How does a small protein grip a surface made mostly of loops? The site considered here, on the PLAT domain of the mouse lipoxygenase ALOX12, mixes aromatic and aliphatic side chains with charged ones. A binder has to cover the greasy parts without leaving polar groups buried and unpaired.

Target sequence: GRYRVRVVTGAWLFSGSLNLVRLWLVGEHREAKLELQLRPARGKEEEFDFDVPEDLGPLQFVKLHKQHTVVDDAWFCNLITVQGPGTSAEAVFPCYRWVQGEGILSLPEGTAR

Starting 71-residue minibinder: DEELIELIKEDIKKRFAKDKDDKVILTFTEEYYDYDDDPNYYYVGFVFDLVDKNGNVLETFYNAIRVKKEQ

Predicted starting complex, target first:
Amino acid sequence: GRYRVRVVTGAWLFSGSLNLVRLWLVGEHREAKLELQLRPARGKEEEFDFDVPEDLGPLQFVKLHKQHTVVDDAWFCNLITVQGPGTSAEAVFPCYRWVQGEGILSLPEGTAR
Amino acid sequence: DEELIELIKEDIKKRFAKDKDDKVILTFTEEYYDYDDDPNYYYVGFVFDLVDKNGNVLETFYNAIRVKKEQ
């Protein structure tokens, strides 16, 4: 099915990052790595459409992986939203913290908007 | 410090410069703190401009490095 993903970066001057960020959608049945490398920019909402052939089931969380080649450029991510197939409702995955290092960060679904 | 700045400049030039005469200039630095974050760390922000041979700013880049506080 088709998924629409919004990545919202903080508005603070240095919230963006020159590093590349990869995303996974994790559902009850399966997870899917999105073919996406984004460069988060301060104050931006970036929107992406993906076709995921597998049935993921209801989404549980999003995984982030930020990777650097030169310098670990910290990113302040506000939140990520995902709109799945067949609905206008967006699932919200709050972050509201600095993302740094090369570890995988998991963001569970939140109820606040 | 100077080595890190030059590495960032080289990375920006490699990735975003479209002409070999384009330059990357450090225009601003700032130390800042996120009090909701780990108190053993602070951040250093850098602002770089990519400029052409005539001095026109083509793009501005913002970078934040997490630094461990000295004891």

All structures and effects on binding come from computer models, not measurements. Each design makes substitutions in the binder and is compared with the baseline, the best design so far. The starting binder has no reliable pose, so its residues have no assignable contacts.

## Design 1

Leucine 4 changes to glutamate, phenylalanine 28 to leucine, glutamate 59 to lysine and asparagine 63 to glycine. The predicted effect is negative. No dependable pose emerges, so contacts cannot say why.

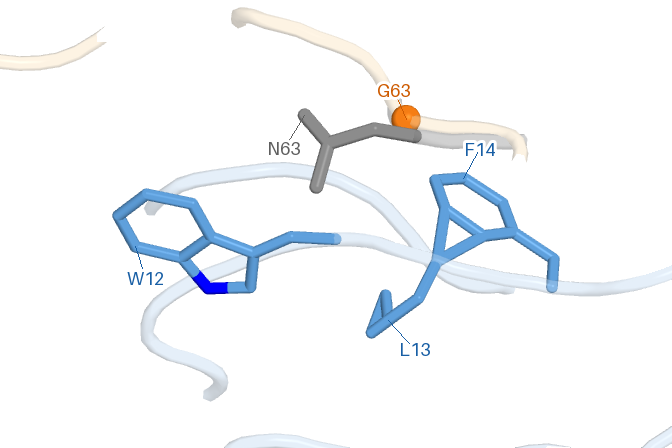
Asparagine 63 to glycine near target Trp12, Leu13 and Phe14, with the old binder laid onto the new pose (old side chain gray, new orange, target blue). Each close-up shows one of several predicted models, with close polar atoms joined by dashes; the description keeps to bonds found in a majority of the models.

## Design 2

Arginine 15 goes to histidine in the helix, while glutamate 30 to arginine and valine 47 to glutamine alter the strands. Predicted affinity decreases, and the binder's placement stays uncertain.

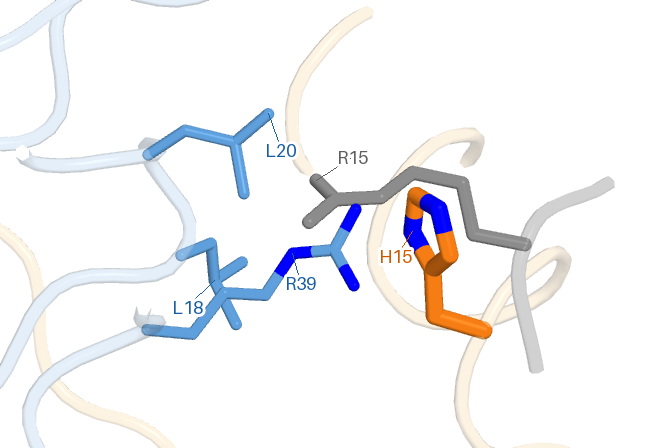
Arginine 15 to histidine, with target Leu18, Leu20 and Arg39.

## Design 3

Leucine 7 to phenylalanine, alone in the helix, is computed to be unfavorable. The added ring does not settle the binder on the target.

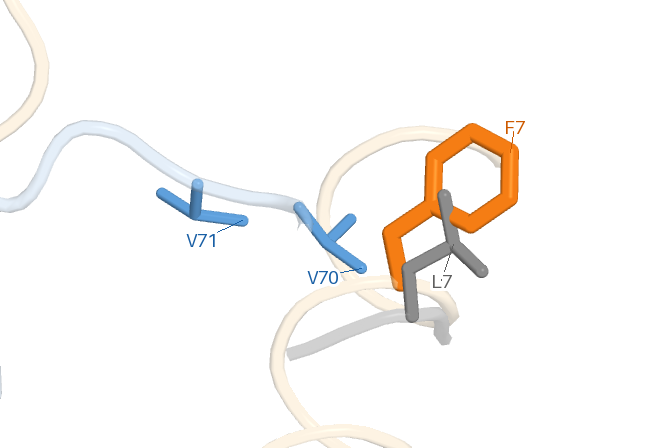
Leucine 7 to phenylalanine, with target Val70 and Val71.

## Design 4

This design combines aspartate 11 to tyrosine, tyrosine 32 to asparagine, tyrosine 43 to histidine and arginine 66 to methionine. Predicted affinity decreases, with no trustworthy interface to interpret.

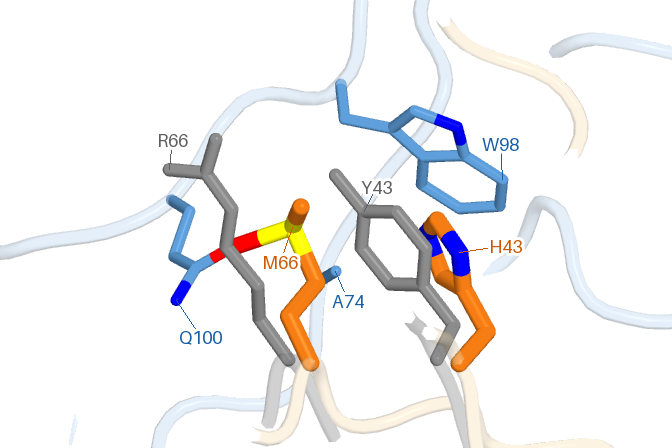
Tyrosine 43 to histidine and arginine 66 to methionine, with target Ala74, Trp98 and Gln100.

## Design 5

Valine 47 to tyrosine enlarges a side chain on the second strand. Its predicted effect is negative, and the pose remains unresolved.

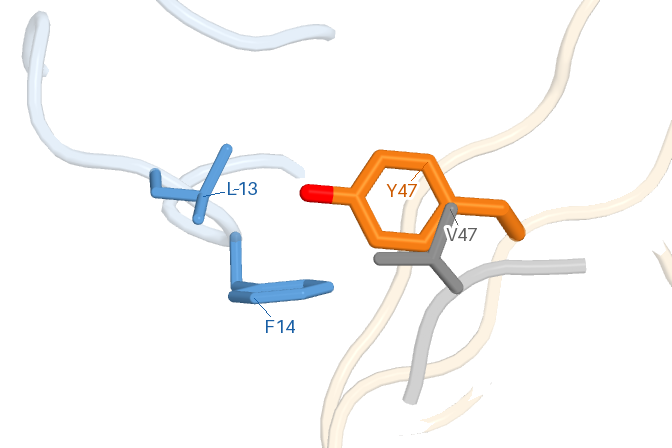
Valine 47 to tyrosine, with target Leu13 and Phe14.

## Design 6

Aspartate 11 changes to alanine, phenylalanine 28 to tyrosine, glutamate 59 to phenylalanine and alanine 64 to serine. The set is computed to be unfavorable and yields no firm pose. The starting binder remains the baseline.

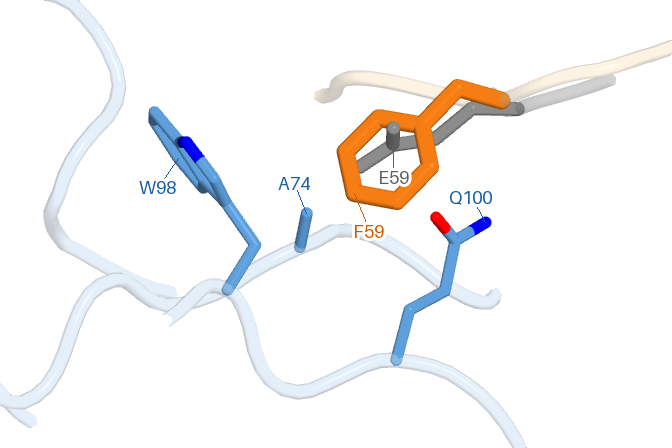
Glutamate 59 to phenylalanine near target Ala74, Trp98 and Gln100, with the old binder laid onto the new pose.

## Design 7

Glutamate 59 goes to aspartate on the third strand, tyrosine 62 to glutamate in the following loop, and alanine 64 to leucine on the fourth strand. Predicted affinity increases, making this the baseline.

A defined interface appears. Asp59 forms a salt bridge with the target's Arg39. Glu62 forms one with target Arg42, lies against Leu13 and Phe14, and hydrogen bonds to the Phe14 backbone. Leu64 meets the target's Phe14 and Trp98, while its backbone hydrogen bonds to Asp73 and Ala74. Matching acids to arginines and a leucine to aromatic rings plausibly helps, though the contributions cannot be separated.

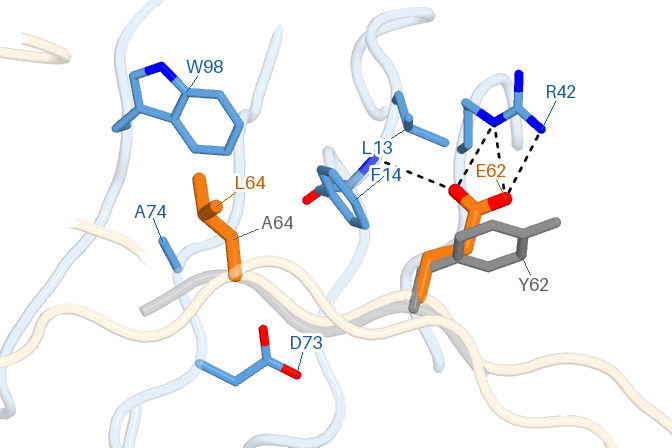
Tyrosine 62 to glutamate and alanine 64 to leucine, with target Leu13, Phe14, Arg42, Asp73, Ala74 and Trp98.

## Design 8

Aspartate 59 to threonine and glutamate 62 to tryptophan replace the partners of target Arg39 and Arg42. Asparagine 63, which touches target Leu18 and Asp73, changes to leucine. The predicted effect is negative. The pose becomes uncertain, perhaps because the salt bridges help position this baseline.

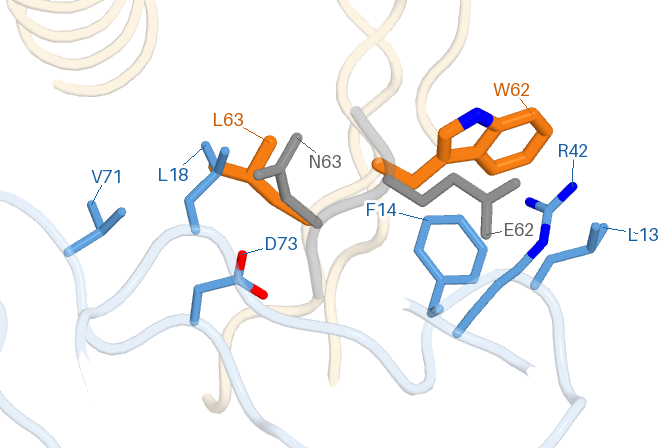
Glutamate 62 to tryptophan and asparagine 63 to leucine, with target Leu13, Phe14, Leu18, Arg42 and Asp73.

## Design 9

Phenylalanine 28 changes to proline, glutamate 62 to tyrosine and leucine 64 to aspartate. All the old residues touch the target's Phe14. Predicted affinity decreases sharply, and no reliable pose survives. Proline may disrupt the first strand, and aspartate brings charge next to the target's aromatic rings and Asp73.

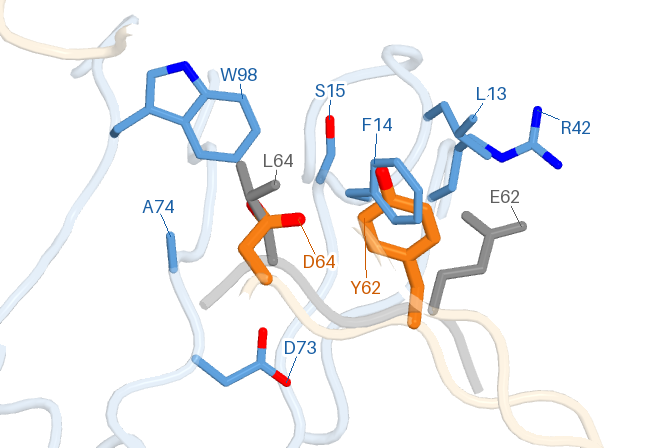
Leucine 64 to aspartate and glutamate 62 to tyrosine, laid onto the earlier pose near target Phe14, Arg42, Asp73 and Trp98.

## Design 10

Leucine 4, resting on target Val71, goes to glutamine. Arginine 15, hydrogen bonded to target Thr69 and the Leu18 backbone, goes to asparagine. Asparagine 63, beside target Leu18 and Asp73, goes to glycine. This is computed to be strongly unfavorable. Weaker helix contacts or a floppier loop could explain why the binder loses its placement.

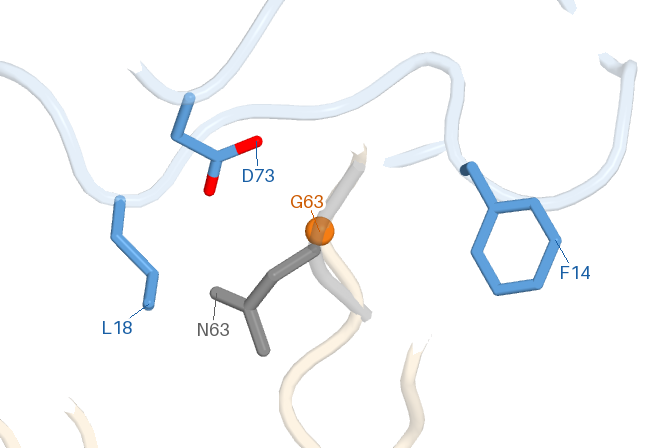
Asparagine 63 to glycine, with target Phe14, Leu18 and Asp73.

## Design 11

Asparagine 63 to proline is the only substitution, at the loop position touching target Leu18 and Asp73. The predicted effect is positive, and the proline is carried forward.

Pro63 keeps the same neighbors, and the binder's Leu7 now reaches target Val70. Proline restricts the backbone, so it may hold the loop in a shape suited to binding. That fits the poorer predictions with glycine or leucine here, although those came with other substitutions.

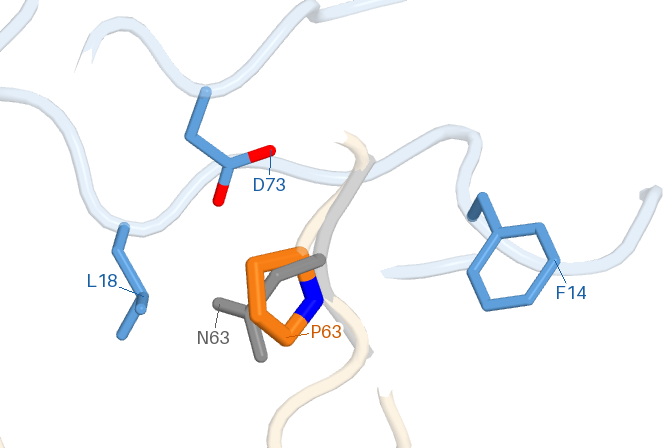
Asparagine 63 to proline, with target Phe14, Leu18 and Asp73.

## Design 12

Tyrosine 32 changes to phenylalanine, glutamate 62 to tyrosine and leucine 64 to alanine. All the old residues touch target Phe14; Glu62 also contacts Leu13 and Arg42, and Leu64 contacts Trp98. Predicted affinity increases, and all three substitutions enter the baseline.

Phe32 now sits against the target's Trp12 and Trp98. Tyr62 covers Leu13 and Phe14 without the salt bridge, and Ala64 keeps its backbone hydrogen bonds. The binder's Glu30, Asp34 and Tyr43 gain contacts with target Phe14, Trp98 and Ala74, respectively, while its helix loses hydrogen bonds to Thr69. A smaller residue 64 may let the sheet settle closer. Positions 62 and 64 are back to their starting residues, so design 7's glutamate and leucine are dispensable in this setting.

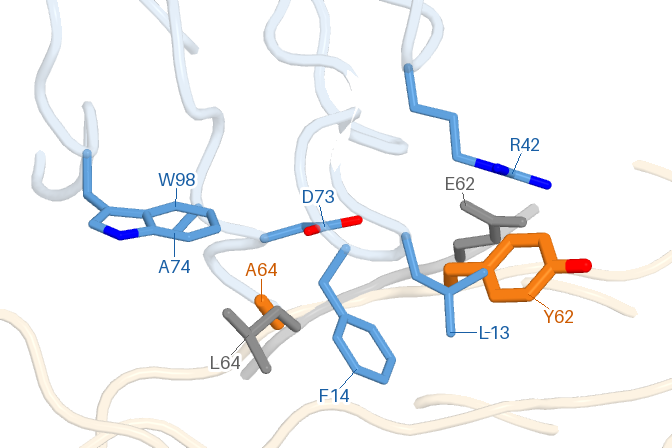
Leucine 64 to alanine and glutamate 62 to tyrosine, with target Leu13, Phe14, Arg42, Asp73, Ala74 and Trp98.

## Design 13

Leucine 7, grazing target Val70, goes to phenylalanine, and aspartate 34, against target Trp98, to glutamate. Alanine 64, bonded through its backbone to target Asp73 and Ala74, goes to isoleucine. The predicted effect is strongly negative.

Phe7 meets target Val70, Ile64 meets Phe14, Ala74 and Trp98, and the binder's Tyr35 reaches both tryptophans. But Glu34 has no lasting contact, Glu30 leaves target Phe14, and Phe32 leaves Trp98. Added bulk may displace the better-fitting contacts.

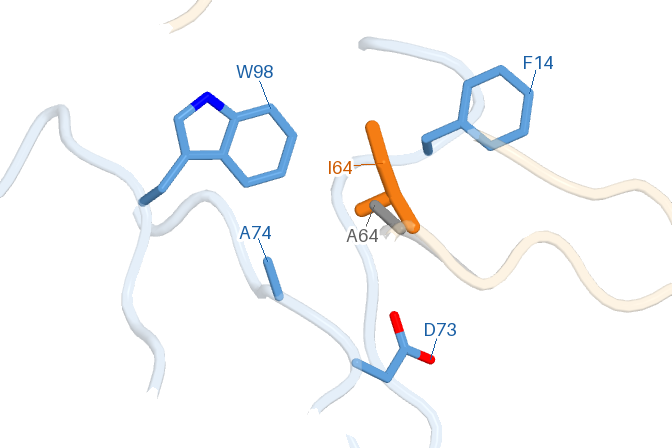
Alanine 64 to isoleucine, with target Phe14, Asp73, Ala74 and Trp98.

## Design 14

Glycine 45, just within reach of target Phe14, changes to tyrosine. Alanine 64, backbone-bonded to target Asp73 and Ala74, changes to arginine, and arginine 66, against target Gln100, to asparagine. Predicted affinity decreases greatly.

Tyr45 touches the target's Trp12 and Phe14, and Arg64 reaches Trp98 and hydrogen bonds to Gln100, while Asn66 only brushes Asp72. The binder's Phe32 loses both tryptophans, suggesting that the larger side chains crowd it out.

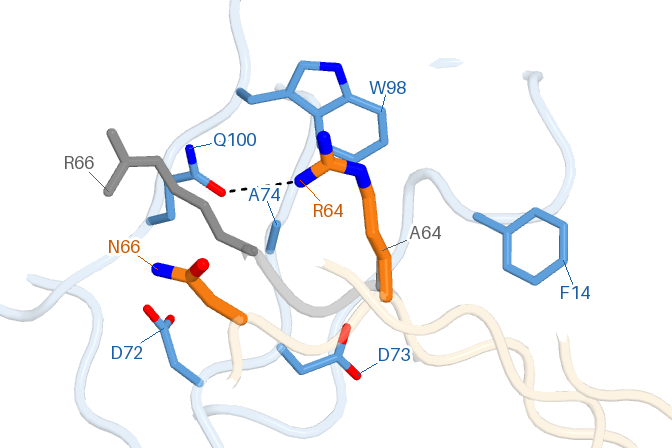
Alanine 64 to arginine and arginine 66 to asparagine, with target Phe14, Asp72, Asp73, Ala74, Trp98 and Gln100.

## Design 15

Aspartate 11, against target Val70, goes to isoleucine. Glutamate 30 to tryptophan and glycine 45 to glutamate alter residues that touch and skim target Phe14, respectively. The combination is computed to be highly unfavorable, leaving no clear pose. The space around Phe14 may not accommodate the extra bulk and relocated charge.

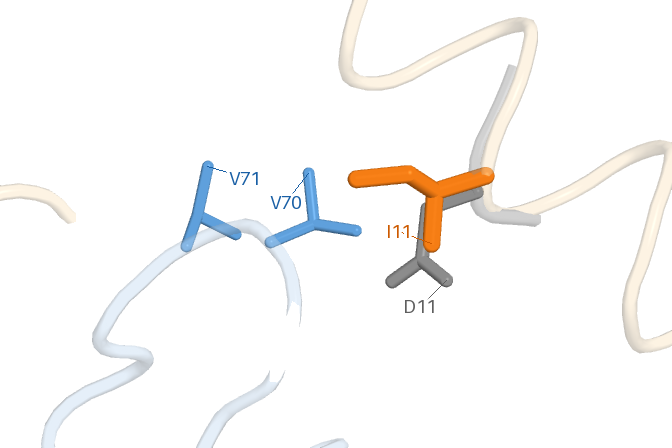
Aspartate 11 to isoleucine, laid onto the earlier pose near target Val70 and Val71.

## Design 16

Phenylalanine 16 changes to methionine and phenylalanine 61 to leucine; both rings touch target Leu18, and Phe16 also meets Arg39. Phenylalanine 46, marginally near target Phe14, goes to threonine, and arginine 66, against target Gln100, to glutamate. The predicted effect is strongly negative, and the pose is no longer dependable. Removing these rings could weaken both the cover over Leu18 and the binder's own core.

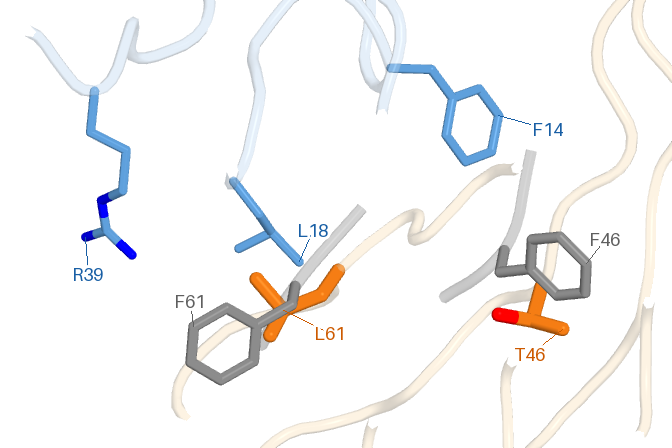
Phenylalanine 61 to leucine and phenylalanine 46 to threonine, laid onto the earlier pose near target Phe14, Leu18 and Arg39.

## Design 17

Leucine 7 goes to proline and aspartate 11 to glutamate, both beside target Val70. Arginine 15, hydrogen bonded to the target's Leu18 backbone and near Arg39, goes to lysine. Phenylalanine 32, against target Trp12 and Trp98, goes to tryptophan. Together they are computed to be favorable and form the new baseline.

Trp32 spans the target's Trp12, Phe14 and Trp98, and the longer Glu11 lies against Val71 and hydrogen bonds to its backbone. Either gain could explain the result. Pro7 only skims the target, Lys15 remains near the like charge of Arg39, and Pro63 gives up its close contacts.

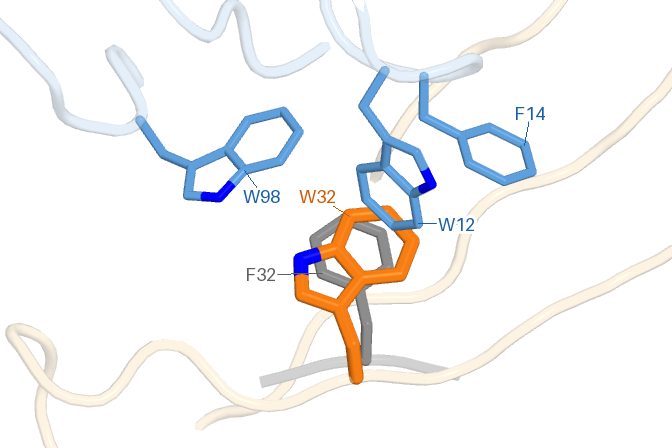
Phenylalanine 32 to tryptophan, with target Trp12, Phe14 and Trp98.

## Design 18

Tryptophan 32, against target Trp12, Phe14 and Trp98, changes to tyrosine. Proline 63 to glycine and isoleucine 65 to threonine alter residues lightly touching target Asp73 and nearby residues. Predicted affinity decreases steeply, with no secure pose. A smaller ring, a looser loop and a more polar strand residue may each contribute.

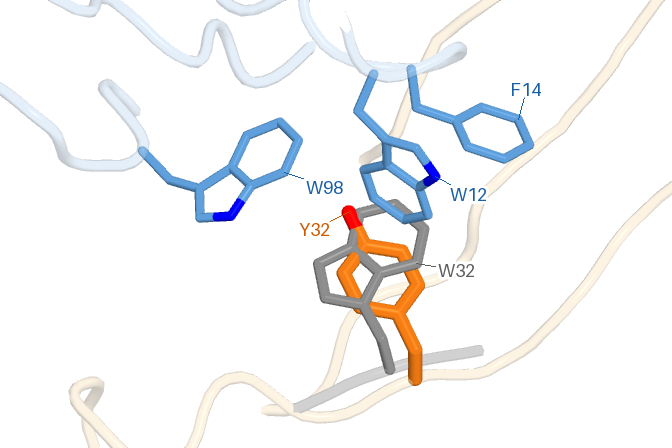
Tryptophan 32 to tyrosine, laid onto the earlier pose near target Trp12, Phe14 and Trp98.

## What this target wants

Design 17 is the best overall, with a confidently modeled interface and a predicted affinity far above the starting binder's. It carries Pro7, Glu11, Lys15, Trp32, Asp59 and Pro63.

Final sequence: DEELIEPIKEEIKKKFAKDKDDKVILTFTEEWYDYDDDPNYYYVGFVFDLVDKNGNVLDTFYPAIRVKKEQ

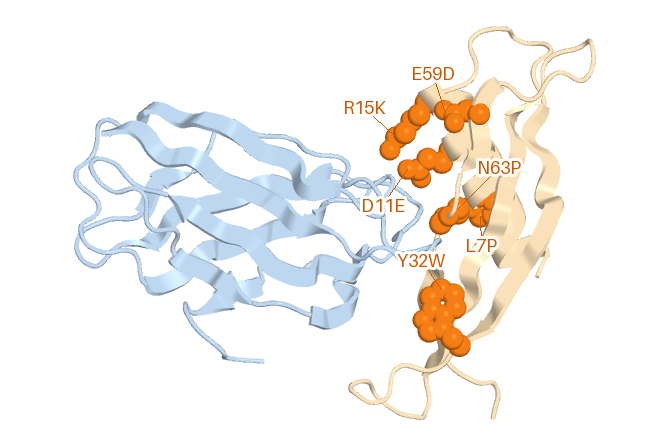
The final complex, with the target pale blue, the binder pale orange and side chains that differ from the start as orange spheres.

The predictions favor broad coverage of the target's Trp12, Phe14 and Trp98. A large aromatic at binder position 32 spans them, supported by Glu30, Asp34, Tyr43 and Val47, while Tyr62 covers target Leu13 and Phe14. At the edges, the favored binder sets Phe16 and Phe61 against target Leu18, Ile8 and Glu11 against Val71, and Arg66 against Gln100.

They also favor a small residue at 64, whose backbone bonds to target Asp73 and Ala74, preceded by a rigid proline at 63. Only that proline's benefit is shown in isolation, and the early salt bridges are absent from the final interface.

The predictions argue against glycine at 63, proline in the first strand, stripping out the binder's aromatic rings, and bulk or charge at 45 and 64 once the sheet sits close. These warnings rest on combined substitutions, but they suggest that a new contact is worth little if it disturbs the fit around the target's aromatic cluster.